Scientist: The surface this binder covers, on a MoaD/ThiS family protein, combines hydrophobic strand residues, charged loops and helices, and the C-terminal tail. The binder is a helical miniprotein of 80 residues.

The target sequence is: MTLTVKFLGSFKHICGRNRVIIDVKKSITIKELILKIVDTFPSLKNALIDPELEDPRPNTLIIINGKEISVLEGLNTLLKDGDEVVFVPVLHGG

The starting binder is: LNKVESRMEKYEILREMVYNFPRSSGTKEEQWRPTLRGLLAEQKEFLADYEALKKKNRDVEQSIKDTKEIIAEIQKLLAQ

Colleague: Every structure and binding effect here, however plausible, is computed rather than measured. Each trial is compared with the parent, meaning the best design so far.

Scientist: Is complex formation favoured or disfavoured by the binder mutations Leu53Ala and Gln62Lys?

Colleague: Neither, in the prediction, so the parent stays. Binder loop residue 53 only grazes target Glu52 either way. On helix 3, Gln62 brushes target Gly93, and lysine extends that faint contact to His92 and Gly94. The pose shifts and binder Glu45 loses its salt bridge to target Arg57, at no apparent net cost.

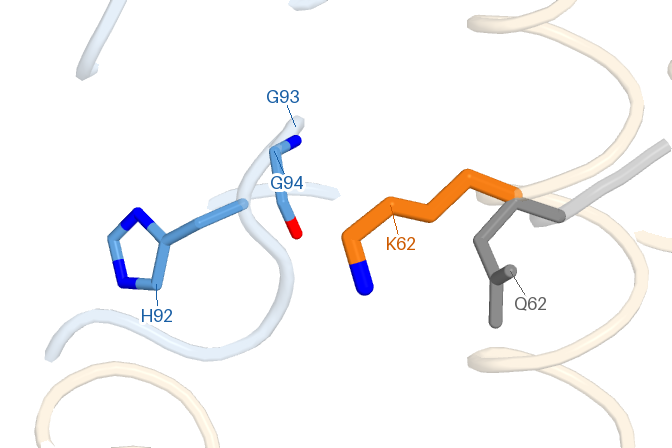
Gln62Lys beside target His92, Gly93 and Gly94, with the old side chain gray, the new one orange and target residues blue. Throughout, dashed lines are the polar contacts of just the one model drawn; the text counts only contacts that most of the models share.

Scientist: What does Ser63Leu do to affinity?

Colleague: It reduces predicted affinity and is dropped. Ser63, on binder helix 3, lightly touches target His92. Leucine may be too bulky there, but the variant cannot be placed reliably, so its contacts are unknown.

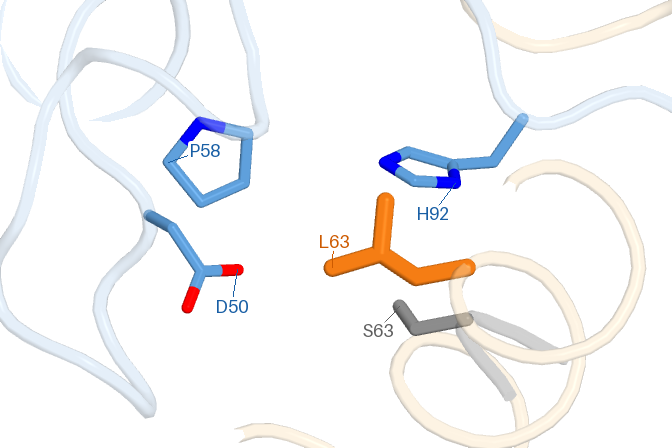
Ser63Leu laid onto the parent's pose, with target Asp50, Pro58 and His92.

Scientist: Does Ser63Phe weaken or strengthen the grip?

Colleague: It weakens the modelled grip, and the parent stays. An aromatic ring replaces the small hydroxyl group near target His92, and the pose is again uncertain. Both substitutions suggest that this site suits something small or polar.

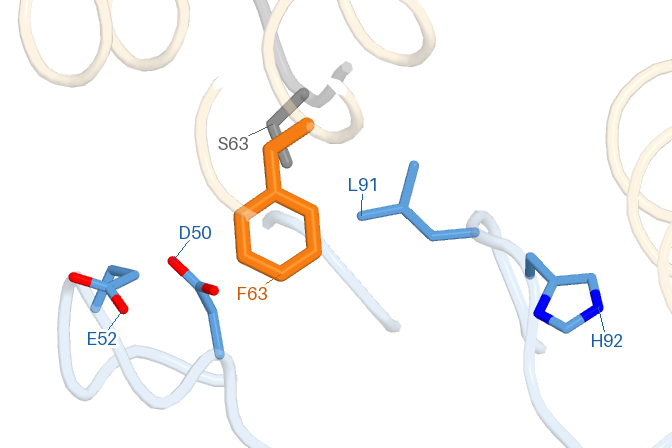
Ser63Phe with target Asp50, Glu52, Leu91 and His92.

Scientist: Does the variant with Leu39Thr and Tyr50Leu hold on more tightly?

Colleague: Seemingly not; its predicted grip loosens, so neither is kept. On binder helix 2, Leu39 lies against target Leu61 and Glu68, while Tyr50 hydrogen-bonds to target Asp50 and rests on Asp50 and Leu53. Threonine offers less hydrophobic surface, and leucine cannot make that hydrogen bond. Either loss could matter, and there is no dependable pose to consult.

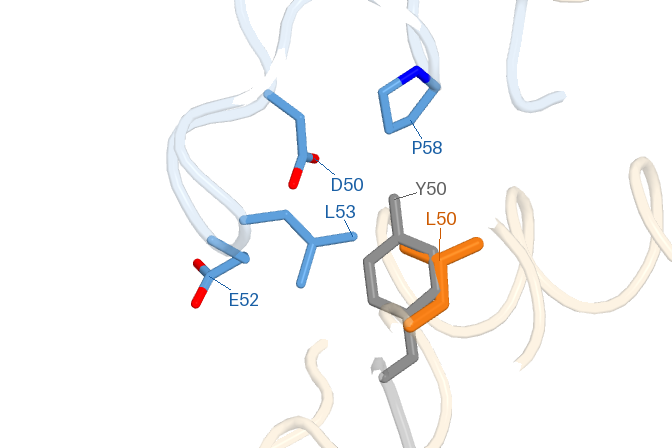
Tyr50Leu laid onto the parent's pose, with target Asp50, Glu52, Leu53 and Pro58.

Scientist: Does Ser63Phe together with Asp66Leu reduce the binder's hold?

Colleague: Yes, the computed hold is reduced, and the pair is discarded. Asp66, on binder helix 3, sits against target His92 and hydrogen-bonds to it, which a leucine side chain cannot do. The variant's placement is unclear, and since Ser63Phe is unfavourable alone, Asp66Leu cannot be singled out.

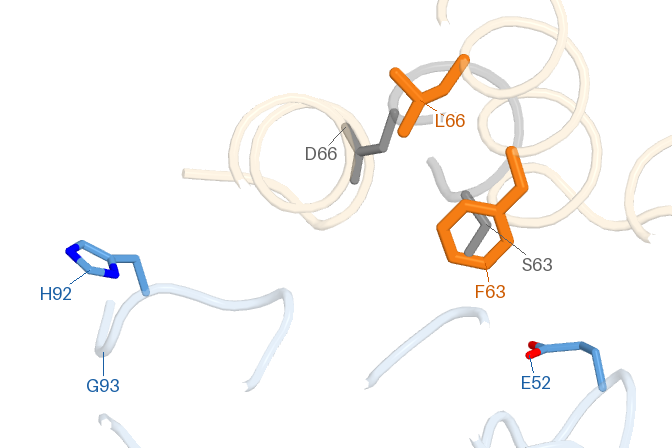
Asp66Leu and Ser63Phe with target Glu52, His92 and Gly93.

Scientist: Does Arg23Asp impair binding?

Colleague: No, it improves predicted binding, and this variant becomes the parent. Neither side chain at this binder loop position touches the target steadily, though binder Ser6 gains a hydrogen bond to the backbone of target His92. Reversing the charge may help through longer-range electrostatics, but the local contacts do not explain the gain.

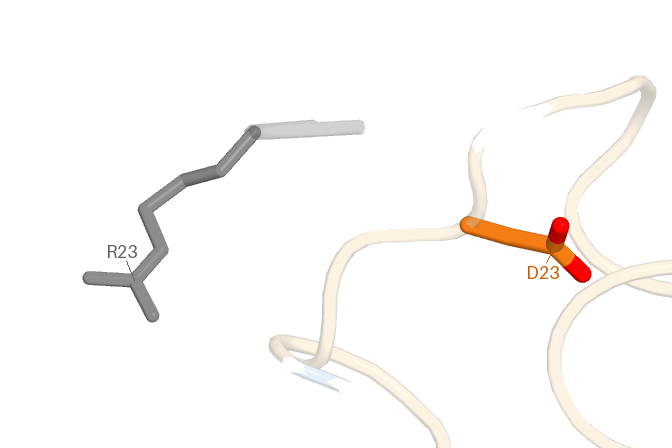
Arg23Asp, with the old binder laid onto the new pose and no target residue close enough to draw.

Scientist: Is complex formation favoured or disfavoured by Glu9Arg with Thr35Ile?

Colleague: Disfavoured in the model, so the parent stays. On binder helix 1, Glu9 has no steady contact, whereas arginine skims target Val90 and His92. On helix 2, Thr35 lies against target Glu68, but isoleucine meets Val71 instead.

The pose shifts: binder Lys10 and Leu14 settle on target Leu61, and Lys10 hydrogen-bonds to the backbone of target Arg57. Meanwhile binder Phe21, Leu39 and Asp49 lose their packing against target Ile63, Leu61 and Leu53, respectively. Those losses may outweigh the gains.

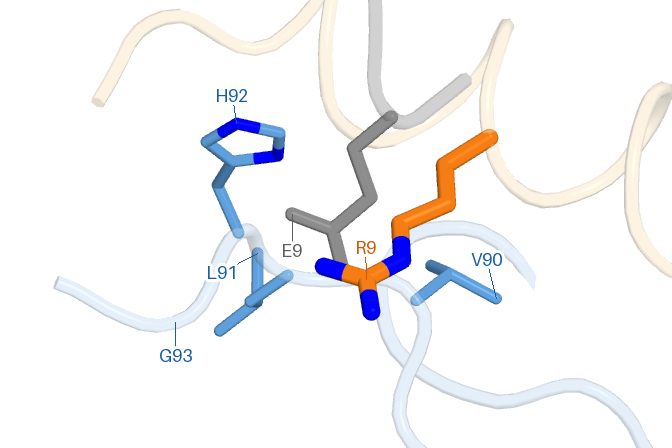
Glu9Arg, with the old binder laid onto the new pose, beside target Val90, Leu91, His92 and Gly93.

Scientist: What do Ser6Asp and Thr35Arg do to affinity?

Colleague: They reduce predicted affinity sharply and are dropped. Ser6, on binder helix 1, nestles against target His92 and bonds to its backbone, while binder Thr35 touches target Glu68. Arginine might seem a good partner for that glutamate, but no reliable pose emerges. Added bulk or charge at either site could be responsible.

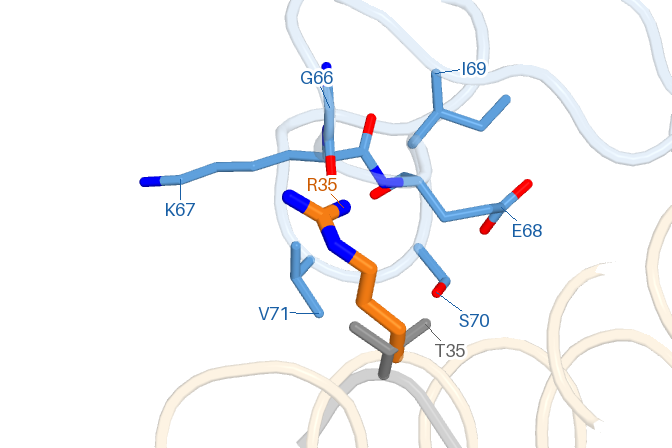
Thr35Arg laid onto the parent's pose, with target residues Gly66 through Val71.

Scientist: Do Ser24Tyr and Tyr50Lys weaken or strengthen the grip?

Colleague: They greatly weaken the expected grip, so the parent stands. Binder loop residue Ser24 has no lasting contact, whereas Tyr50 engages target Asp50 and Leu53. Lysine could in principle pair with the aspartate, but it lacks the ring's broad packing face. I suspect that loss, although the pose is unresolved and both mutations come together.

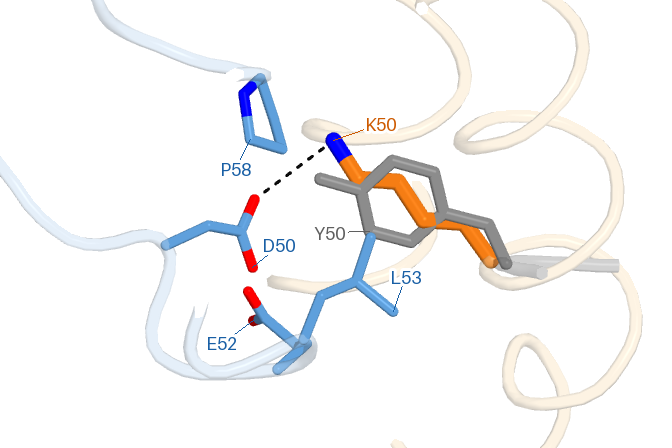
Tyr50Lys with target Asp50, Glu52, Leu53 and Pro58.

Scientist: Does the variant with Leu1Gln and Met17Ala hold on more tightly?

Colleague: Seemingly not; its modelled grip stays similar, and it is not kept. The binder's first residue has no steady contact in either form. On helix 1, Met17 grazes target Leu61, while alanine sits against target Ile63. Binder Ser6 loses its bond to the target His92 backbone, which suggests that this bond is dispensable.

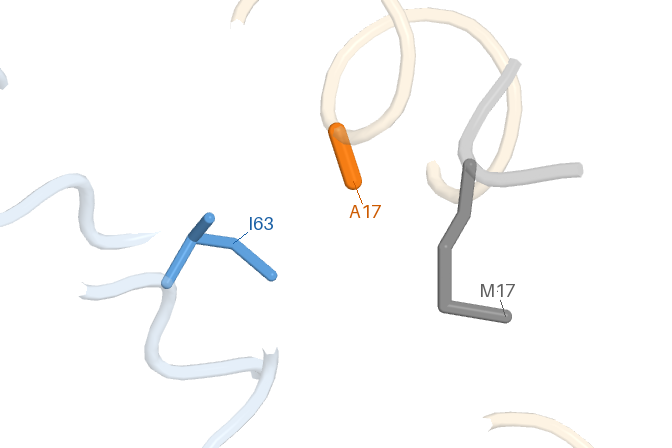
Met17Ala, with the old binder laid onto the new pose, beside target Ile63.

Scientist: Do Met17Gln and Phe21Leu reduce the hold?

Colleague: Yes, the predicted hold is reduced, and the parent stays. Binder Met17 brushes target Leu61, and loop residue Phe21 covers target Ile63. A polar glutamine and a smaller leucine may suit these hydrophobic strand residues less well, though the new contacts cannot be assigned with confidence.

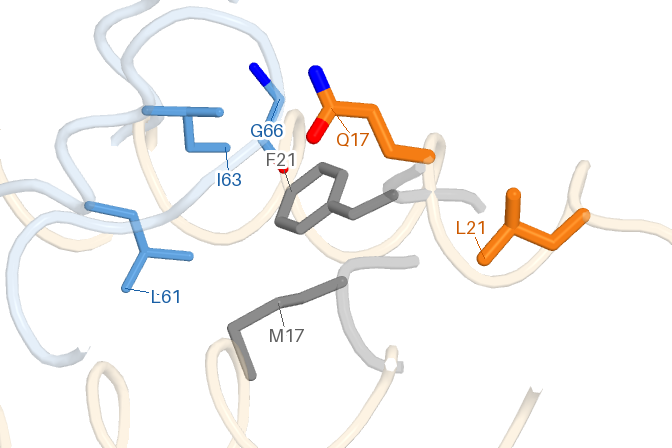
Phe21Leu and Met17Gln laid onto the parent's pose, with target Leu61, Ile63 and Gly66.

Scientist: Do Thr35Lys and Phe46His impair binding?

Colleague: Yes, computed binding is severely impaired, so both are discarded. On binder helix 2, Thr35 meets target Glu68, and Phe46 lies across target Leu53, Arg57 and Pro58. Histidine is smaller and more polar, so it may fill that patch poorly. However, the pose is uncertain, and every trial altering Thr35 has also lost ground.

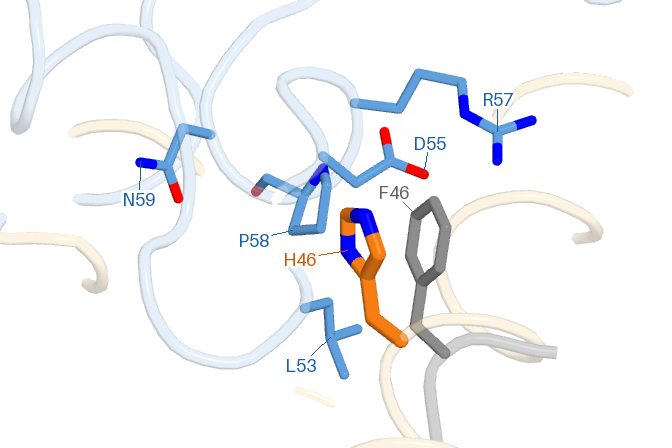
Phe46His laid onto the parent's pose, with target Leu53, Asp55, Arg57, Pro58 and Asn59.

Scientist: Is complex formation favoured or disfavoured by Lys10Met with Glu45Lys?

Colleague: Neither; predicted formation is about the same, and the parent remains. On binder helix 1, Lys10 rests on target Leu91, and methionine moves to Val90. On helix 2, Glu45 only brushes target Arg57 in this parent, and lysine has no steady partner, perhaps explaining why the charge reversal is tolerated. Binder Phe46 gains contact with target Asp55, while binder Ser6 and Ile13 lose their bond to target His92 and packing against target Leu61, respectively.

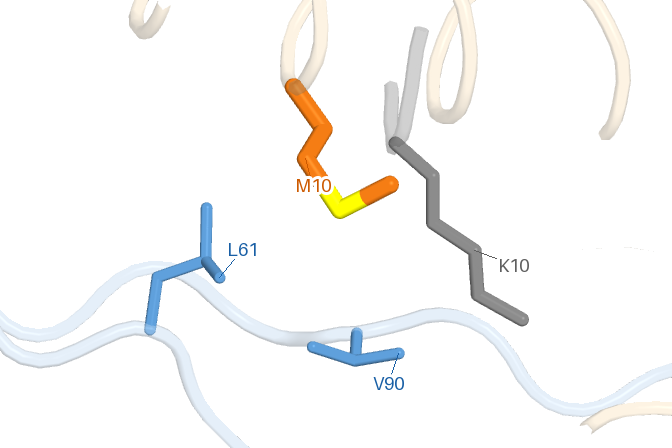
Lys10Met, with the old binder laid onto the new pose, beside target Leu61 and Val90.

Scientist: What do Glu42Asp and Asp49Arg do to affinity?

Colleague: They raise predicted affinity greatly, giving a new parent. Both sit on binder helix 2. Asp49 simply lies against target Leu53; arginine keeps that packing, hydrogen-bonds to the same residue's backbone and forms a salt bridge with target Asp55. Binder residue 42 pairs with target Arg57 and lies near target Glu68 in either form.

The pose shifts, and there are possible penalties: binder Arg49 is near target Arg57, and binder Glu45 near target Asp55. The arginine's new bonds plausibly outweigh these like-charge approaches, but neither mutation is tested alone.

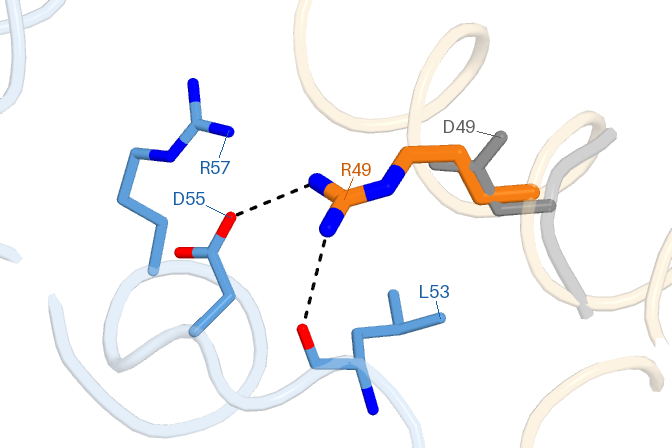
Asp49Arg with target Leu53, Asp55 and Arg57.

Scientist: Do Tyr50Lys and Asp66Gln weaken or strengthen the grip?

Colleague: They weaken the modelled grip drastically and are dropped. Binder Asp66 now only skims target His92, while Tyr50 still bonds to target Asp50 and leans on target Leu53. No trustworthy pose results. Tyr50Lys has now accompanied large losses with different partners, which strengthens the suspicion that the tyrosine matters.

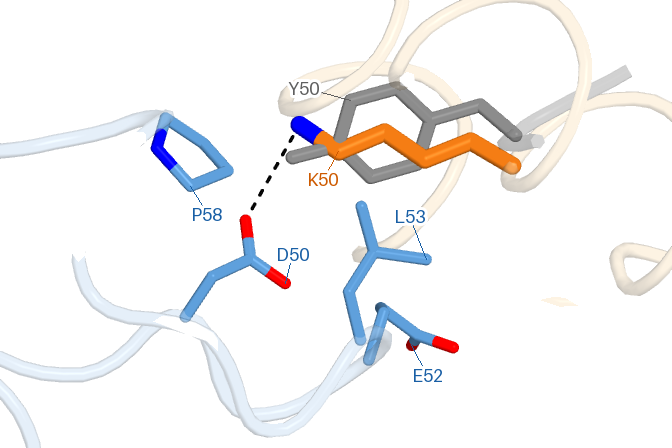
Tyr50Lys beside target Asp50, Glu52, Leu53 and Pro58.

Scientist: Does the variant with Lys10Gly and Pro34Ala hold on more tightly?

Colleague: Seemingly yes; its predicted grip is far tighter, and it becomes the parent. Binder Lys10 has no steady contact beforehand, whereas glycine lightly touches target Leu61, Val88 and Val90. On helix 2, residue 34 grazes target Val71 either way, and binder Leu1 gains packing against target Gly93. Removing the lysine side chain may let helix 1 approach the strands, and alanine generally suits a helix better than proline. Such light contacts do not fully explain so large a gain.

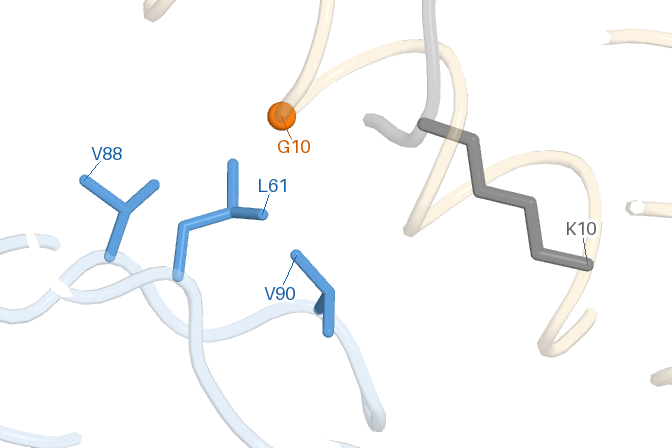
Lys10Gly, with the old binder laid onto the new pose, beside target Leu61, Val88 and Val90.

Scientist: Do Ser6Glu and Glu9Arg impair binding?

Colleague: No; predicted binding is left intact, and the parent stays. Binder Ser6 now touches target Val90 and hydrogen-bonds to the Gly93 backbone, whereas glutamate lies against target Leu91 and His92. Binder residue 9 has no steady contact either way, and Leu1 loses its packing against target Gly93. The tail seems to accept alternative contacts.

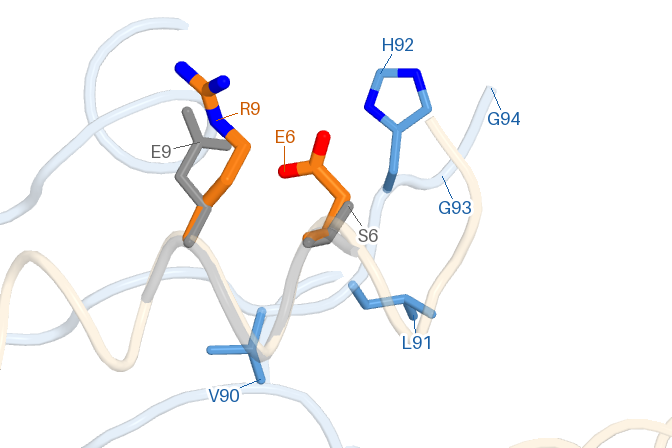
Ser6Glu and Glu9Arg with target residues Val90 through Gly94.

Scientist: Is complex formation favoured or disfavoured by Leu39Met with Arg49Val?

Colleague: Strongly disfavoured in the prediction, so neither is kept. Binder residue 39 meets target Glu68 in both forms. Valine at 49 still rests on target Leu53 but loses the backbone hydrogen bond and the salt bridge to target Asp55. New packing of binder Ser6 against target Leu91 apparently cannot compensate. This points to the arginine's polar contacts, though methionine may contribute.

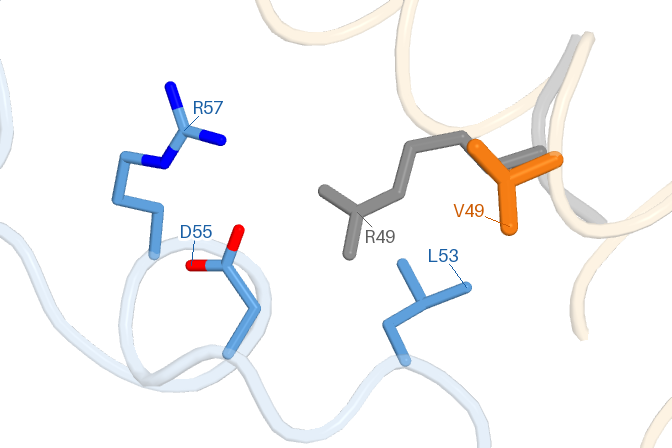
Arg49Val with target Leu53, Asp55 and Arg57.

Scientist: Which design is best overall?

Colleague: The one carrying Lys10Gly, Arg23Asp, Pro34Ala, Glu42Asp and Asp49Arg. It has a confidently modelled interface and is predicted to bind far better than the start.

Its sequence is: LNKVESRMEGYEILREMVYNFPDSSGTKEEQWRATLRGLLADQKEFLARYEALKKKNRDVEQSIKDTKEIIAEIQKLLAQ

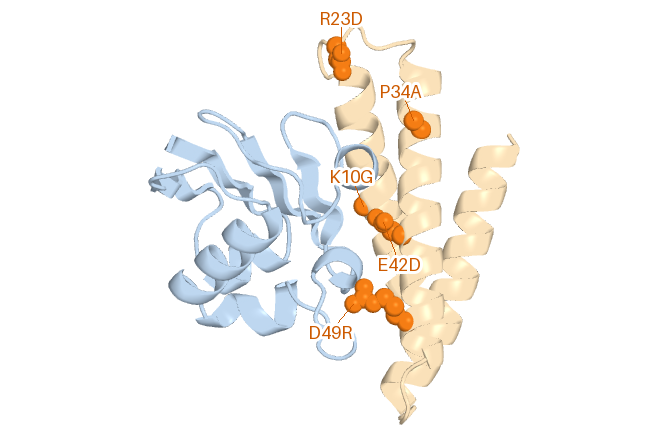
The whole final complex, with the target pale blue, the binder pale orange and side chains that differ from the start as orange spheres.

Scientist: What does this target want from a binder?

Colleague: The predictions favour a helix 2 that combines aromatic packing with matched charges. Binder Phe46 covers target Leu53, Arg57 and Pro58, and binder Tyr50 adds a ring and a hydrogen bond to target Asp50. A long positive side chain, Arg49, reaches target Asp55, while the binder's acidic Asp42 and Glu45 pair with target Arg57, although Glu45 appears replaceable.

They also favour hydrophobic cover for target Leu61, Ile63 and Val88, supplied by binder Tyr11, Ile13, Leu14 and Met17, along with small residues at binder positions 10 and 34, tested only as a pair. An acid suits binder position 23, which in the final model forms a salt bridge with target Lys67.

The predictions argue against large hydrophobic residues at binder position 63. On the less direct evidence of paired mutations, they also discourage replacing Phe21, Thr35 or Leu39, and especially giving up the rings at 46 and 50 or the arginine at 49.